Researcher: The target is a type II toxin-antitoxin system HicA family toxin from a Chloroflexota bacterium.

Target sequence: MRSLNIQLSAEQVLDECRRRGLVVQRERELAGRTGSRHWHLRIPGRGGTLELSAWQGRVWVKVHPLRDGGWANDFARELSLIR

Starting minibinder: DEFLVRIPVEDTSDLWDFAALYGVRARERGFPIAPALFRLARRLDEVRTIAEARAALDRGFRRIRRRARSREARRLVRRMERRLRRDVRILARQ

All structures and effects on binding here are computed estimates, untested by experiment.

With the starting design as the baseline, is the binder predicted to attach better after D45K?

Modeller: No, about as before, so the baseline stays. Asp45, in the binder's second helix, forms salt bridges with the target's Arg26 and Arg67 and backbone hydrogen bonds to Arg26 and Arg28. Lysine might be expected to repel those arginines, but the variant has no reliable pose to show why it holds level.

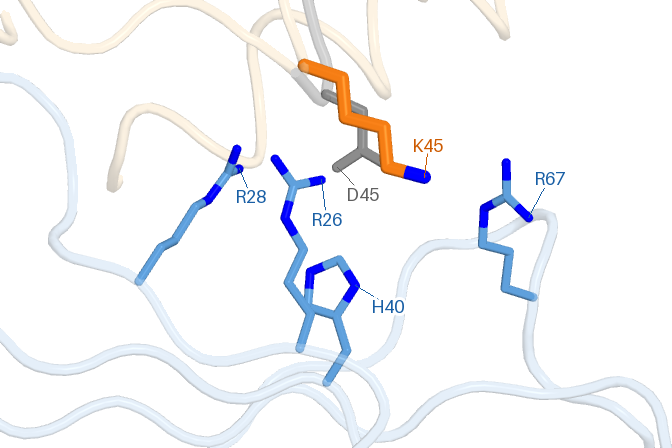
D45K near the target's Arg26, Arg28 and Arg67, with the old side chain gray, the new one orange and target residues blue. Here and below, any dashes link polar atoms that lie close in one sampled model; the text follows the consensus of the predictions, so the two can differ.

Researcher: Does the D14K variant lose or gain affinity?

Modeller: It is predicted to lose affinity. Asp14, in the binder's first helix, makes a salt bridge with the target's Lys62. The variant's placement is uncertain, but reversing the charge probably turns that attraction into repulsion.

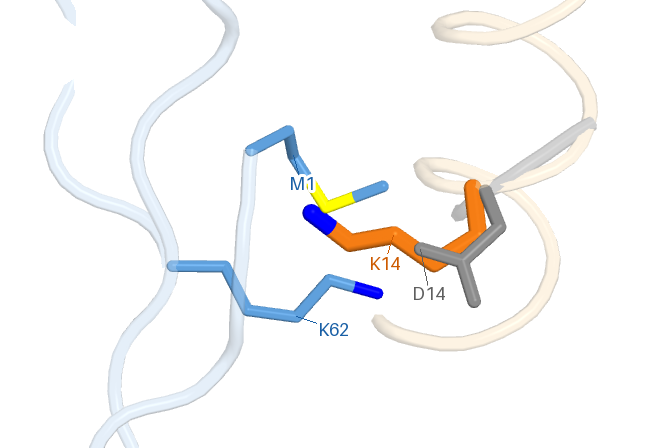
D14K laid onto the baseline's pose, with the target's Met1 and Lys62.

Researcher: Does T12L do anything to binding?

Modeller: Yes, it weakens predicted binding. Thr12, in the binder's first helix, rests against the target's Ala31. Leucine is larger and has no hydroxyl group, and either difference could matter. The model cannot place this variant with confidence.

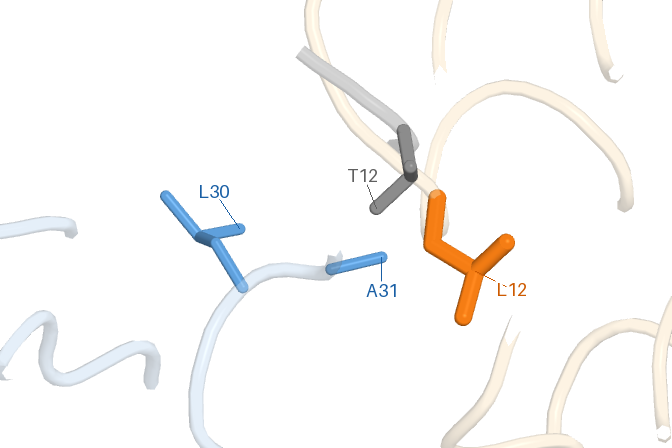
T12L beside the target's Leu30 and Ala31.

Researcher: Does D45E hurt binding?

Modeller: No, predicted binding is essentially unchanged, and Asp45 stays. Glutamate keeps the negative charge that suits the target's Arg26 and Arg67 on a longer arm, though its contacts are unresolved. Since lysine also holds level, charge here seems to matter less than the salt bridges suggest.

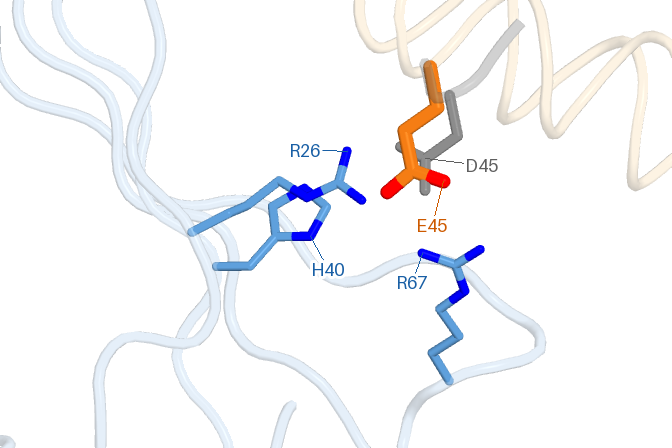
D45E with the target's Arg26, His40 and Arg67.

Researcher: Does T12I weaken or strengthen binding?

Modeller: It weakens it in the prediction. Isoleucine keeps threonine's branched shape but is larger and wholly nonpolar. No dependable pose emerges, yet taken with leucine, this suggests that the spot beside the target's Ala31 does not reward hydrophobic bulk.

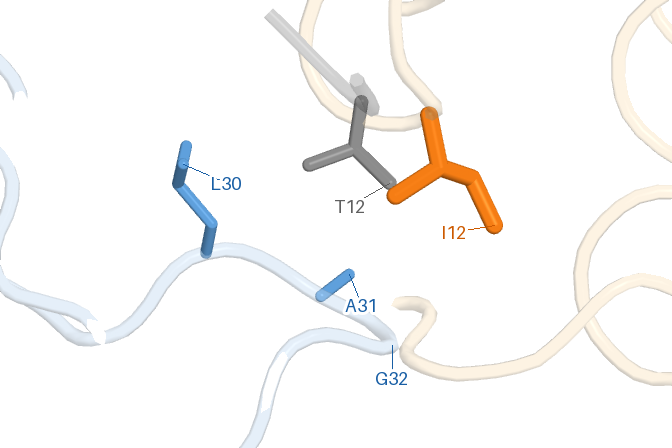
T12I near the target's Leu30, Ala31 and Gly32.

Researcher: Does the binder attach better with D11G and F18A together?

Modeller: No, it is predicted to attach less well, in no clear position. Asp11, in the loop before the binder's first helix, lies against the target's Leu30 and pairs with Lys62, and glycine has no side chain to do either. The binder's Phe18 makes no consistent target contact but could support the fold. Either edit may be responsible.

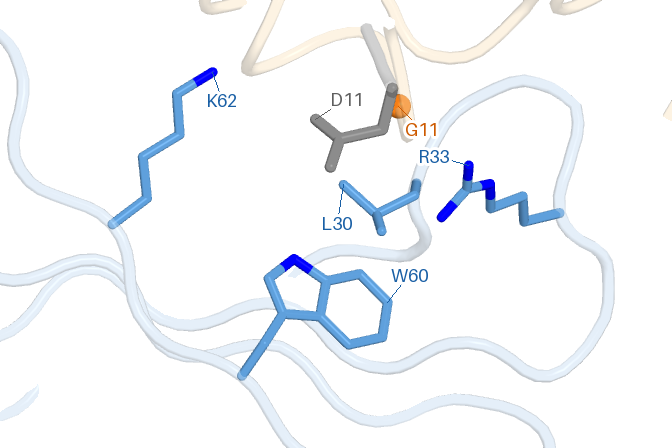
D11G with the target's Leu30, Arg33, Trp60 and Lys62.

Researcher: Does E10T lose or gain affinity?

Modeller: It loses predicted affinity. Glu10, in the same binder loop, hydrogen bonds to the target's Ser3 and, through its backbone, to Arg33. Threonine is shorter and uncharged, so it may lack the reach or the attraction to this basic surface. Its own contacts are uncertain.

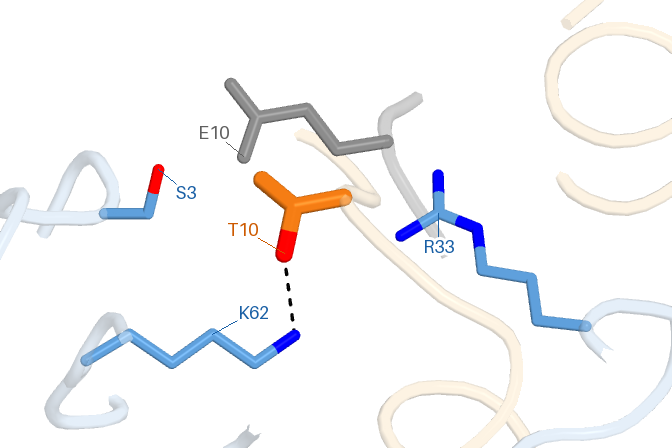
E10T near the target's Ser3, Arg33 and Lys62.

Researcher: Does S13K affect binding at all?

Modeller: Yes, the model has it weakening. Ser13, in the binder's first helix, hydrogen bonds to the target's Glu51 and Lys62. Lysine could in principle pair with Glu51, but it also brings a long, positive side chain near Lys62. With no trustworthy pose, repulsion is only a possible explanation.

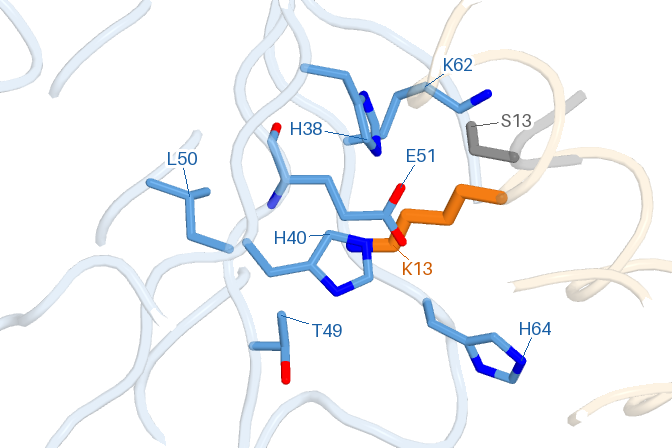
S13K laid onto the baseline's pose, with the target's His38, His40, Glu51, Lys62 and His64.

Researcher: Does D11Y hurt binding?

Modeller: Yes, it is expected to hurt. Tyrosine offers more surface for the target's Leu30 but cannot keep aspartate's salt bridge to Lys62. The pose is in doubt, though both variants that remove the binder's Asp11 fare worse, which hints that its charge is useful.

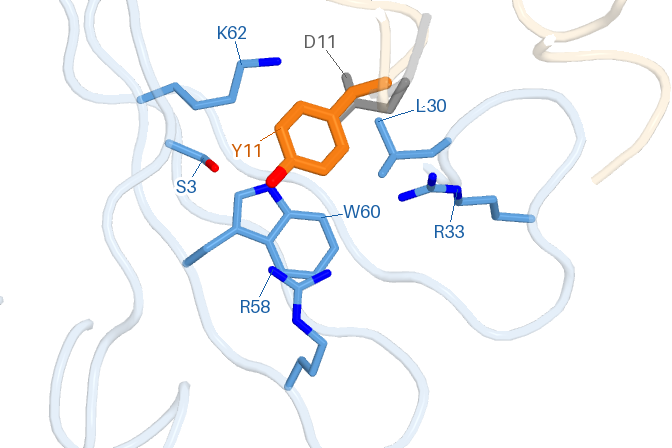
D11Y laid onto the baseline's pose, with the target's Leu30, Arg33, Trp60 and Lys62.

Researcher: Does E10W weaken or strengthen binding?

Modeller: It weakens computed binding, and the complex is poorly defined. Tryptophan replaces the flexible acid that bonds to the target's Ser3 with a bulky, neutral ring system. Restoring size does not help, so threonine's shortness is unlikely to be the whole story.

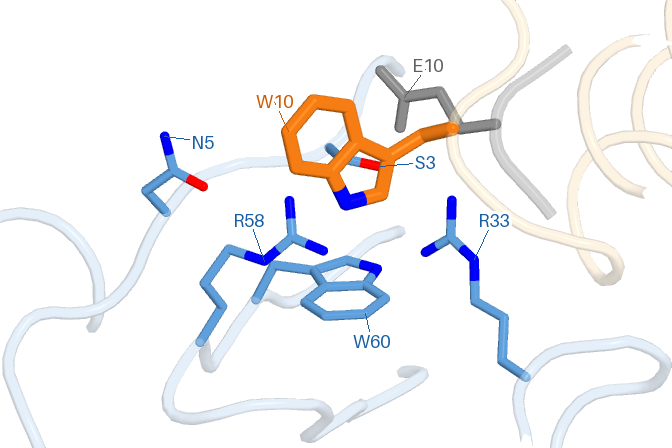
E10W with the target's Ser3, Arg33, Arg58 and Trp60.

Researcher: Does the binder attach better with T12I plus A20Q?

Modeller: No, less well in the prediction, and without a settled pose. Ala20, in the binder's first helix, only grazes the target's His64 and Leu66, and glutamine adds length and polarity there. T12I, beside the target's Ala31, is already unfavorable alone, so we learn only that A20Q does not rescue it.

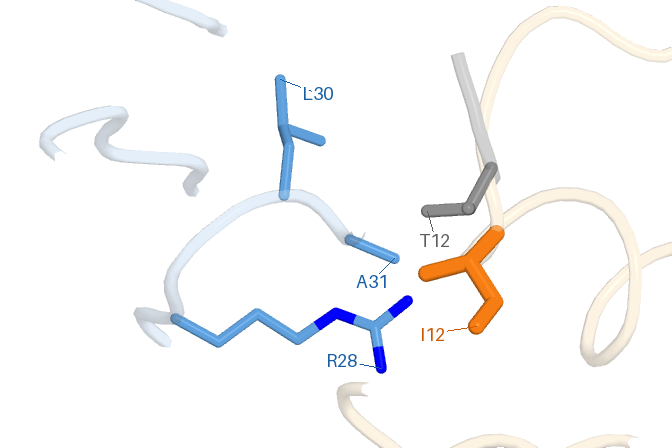
T12I from the paired variant, near the target's Arg28, Leu30 and Ala31.

Researcher: Does E46Y lose or gain affinity?

Modeller: Neither, by the prediction. Glu46, in the binder's second helix, just brushes the target's Arg28, whereas tyrosine packs against it. Aromatic rings often sit well against arginine, but this contact brings no net benefit, and the baseline is still the starting design.

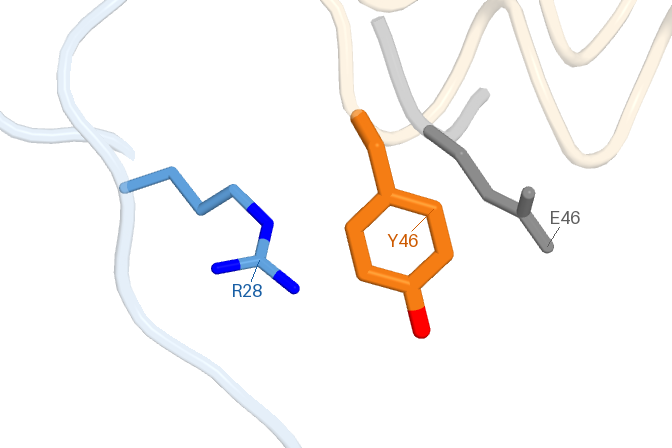
E46Y beside the target's Arg28.

Researcher: Do F38P and Q94V together do anything to binding?

Modeller: Yes, they weaken modelled binding and leave the arrangement unclear. Phe38 lightly touches the target's Leu66 from the binder's second helix, which proline could distort. Gln94, at the binder's end, hydrogen bonds to the target's Arg33, as valine's side chain cannot. Their effects cannot be separated.

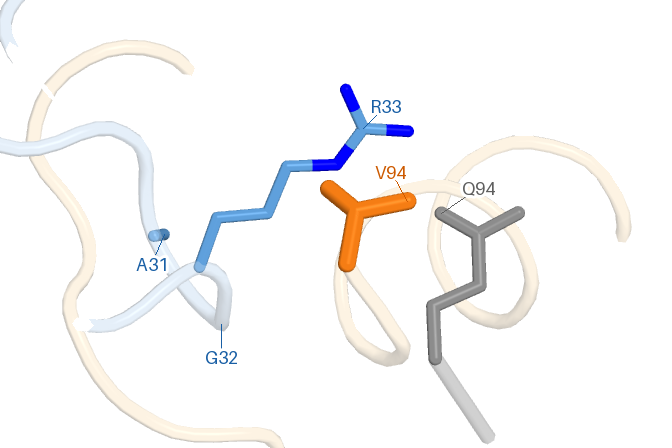
Q94V laid onto the baseline's pose, with the target's Ala31, Gly32 and Arg33.

Researcher: Does E10R hurt binding?

Modeller: Yes, it hurts predicted binding. Arginine is long and can hydrogen bond, but it puts a positive charge where the binder's Glu10 meets the target's Ser3 and Arg33. Its contacts cannot be pinned down. Threonine, tryptophan and arginine all lack the negative charge, plausibly their shared weakness.

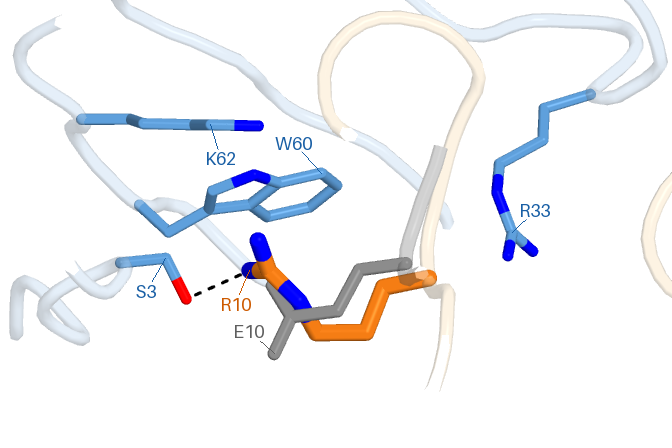
E10R near the target's Ser3, Arg33, Trp60 and Lys62.

Researcher: Does S13E weaken or strengthen binding?

Modeller: It strengthens predicted binding and becomes the baseline. In place of serine's bonds to the target's Glu51 and Lys62, glutamate forms salt bridges with Arg26 and Arg28, hydrogen bonds to His40 and packs against His38. These apparently outweigh having the like-charged Glu51 nearby.

Elsewhere, the binder's Asp14 gains a hydrogen bond and packing with the target's His64, and binder Ile7 meets target Pro65. Binder Val24 leaves target Leu66, and binder Asp45 loses its backbone bond to target Arg26.

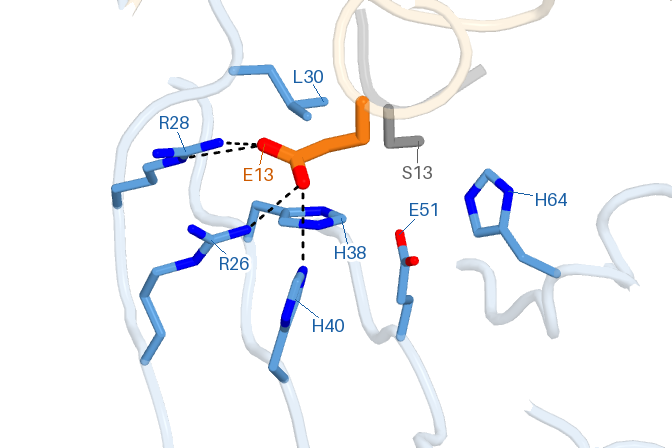
S13E with the target's Arg26, Arg28, His38, His40 and Glu51.

Researcher: From that baseline, does the binder attach better after E13Q?

Modeller: No, it is predicted to attach less well, so Glu13 stays. Glutamine has nearly the same shape, still packs against the target's His38 and hydrogen bonds to Arg26 and His40, but cannot form salt bridges. The binder's Asp45 also loses a salt bridge to target Arg28, while binder Glu10 gains packing on target Lys62. A side chain this long may need the charge to earn its place among the arginines.

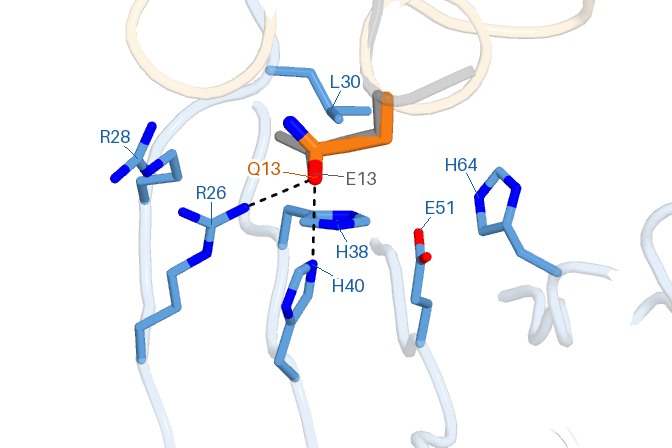
E13Q with the target's Arg26, Arg28, His38 and His40.

Researcher: Does D17Y lose or gain affinity?

Modeller: It gains a great deal of predicted affinity and is the new baseline. Asp17, in the binder's first helix, touches and hydrogen bonds to the target's His64 and has a salt bridge with Arg67. Tyrosine gives up those polar bonds and packs against the target's Met1, His64, Pro65 and Leu66.

That largely nonpolar patch probably suits a broad ring better than a small acid, which is costly to strip of water. The gain comes even though the binder's Ile7, Pro8 and Asp14 lose their packing on the target's Pro65, Arg2 and His64, respectively.

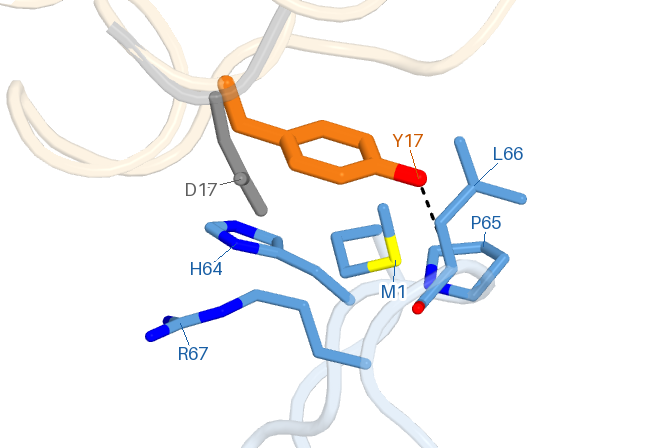
D17Y with the target's Met1, His64, Pro65, Leu66 and Arg67.

Researcher: With Tyr17 in place, does E13G do anything to binding?

Modeller: Not really, it is neutral in the model, and Glu13 is kept. Glycine gives up the contacts with the target's Arg26, Arg28, His38 and His40, sheds the repulsion from Glu51 and makes a backbone hydrogen bond to His64. The binder's Trp16 replaces Leu21 against target Leu66, and binder Leu91 gains a backbone bond to target Arg33 as binder Asp45 loses one to target Arg28.

The contacts do not fully explain why glycine is tolerated when glutamine is not. The rearrangement may compensate, or Tyr17 may make this position less important.

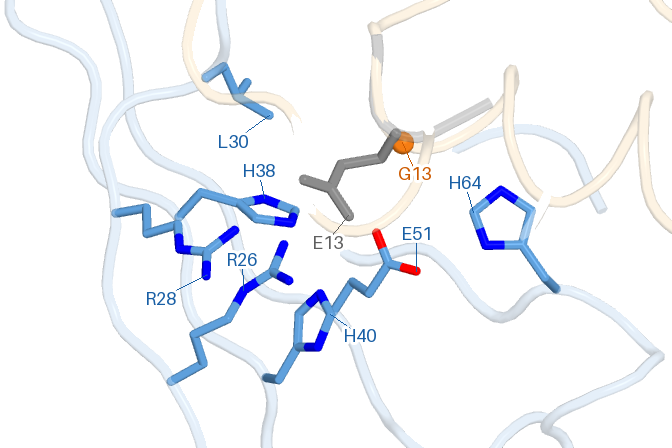
E13G with the target's Arg26, Arg28, Glu51 and His64.

Researcher: Do T12N and R48N together hurt binding?

Modeller: No, they are predicted to help, and both join the baseline. The binder's Asn12 keeps threonine's packing on the target's Ala31 and adds a hydrogen bond to its backbone. In the loop after the binder's second helix, Arg48 presses against the target's like-charged Arg28, whereas Asn48 keeps the packing and hydrogen bonds to it. Both changes look favorable, but neither is isolated.

The binder's Ile50 also meets target Ala31, binder Trp16 takes over target Leu66 from Leu21, and binder Asp11 comes near the like-charged target Glu51.

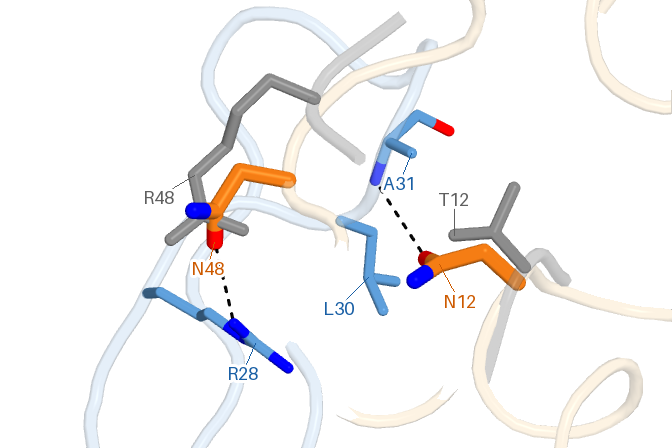
T12N and R48N with the target's Arg28, Leu30 and Ala31.

Researcher: Which design is best overall?

Modeller: The one carrying T12N, S13E, D17Y and R48N. It is predicted to bind far better than the start, with a confidently modelled interface.

Final sequence: DEFLVRIPVEDNEDLWYFAALYGVRARERGFPIAPALFRLARRLDEVNTIAEARAALDRGFRRIRRRARSREARRLVRRMERRLRRDVRILARQ

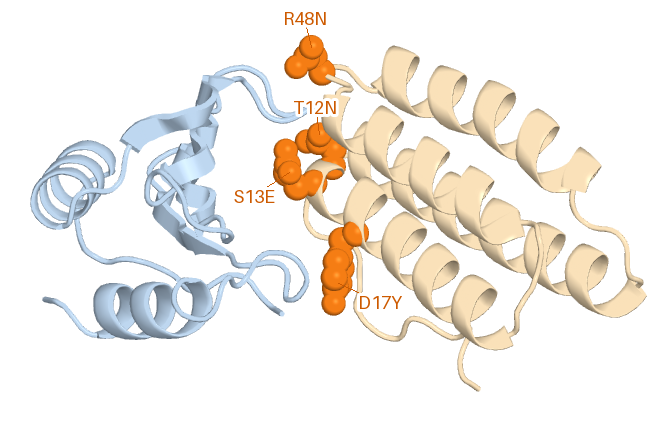
The final complex, with the target pale blue, the binder pale orange and side chains that differ from the start as orange spheres.

Researcher: What does this target want from a binder?

Modeller: The predictions favor an interface built on the binder's first helix and the loop before it. The largest gain comes from an aromatic ring, tyrosine, at binder position 17, covering the target's Met1, His64, Pro65 and Leu66 with binder Trp16 alongside.

They also favor acids at binder positions 10, 11 and 14, all paired with the target's Lys62 in the final model. Glutamate at binder position 13 suits the target's Arg26 and Arg28, although glycine does about as well once Tyr17 is present. Asparagines at binder positions 12 and 48, supported only as a pair, offer hydrogen bonds to the target's Ala31 and Arg28. Binder positions 45 and 46 tolerate the replacements tried.

The predictions argue against positive charge at binder positions 10, 13 and 14, glutamine at 13, aromatic rings at 10 and 11, threonine at 10, and larger hydrophobic side chains at 12. Most of those variants lack a reliable pose, so the reasons for avoiding them remain tentative.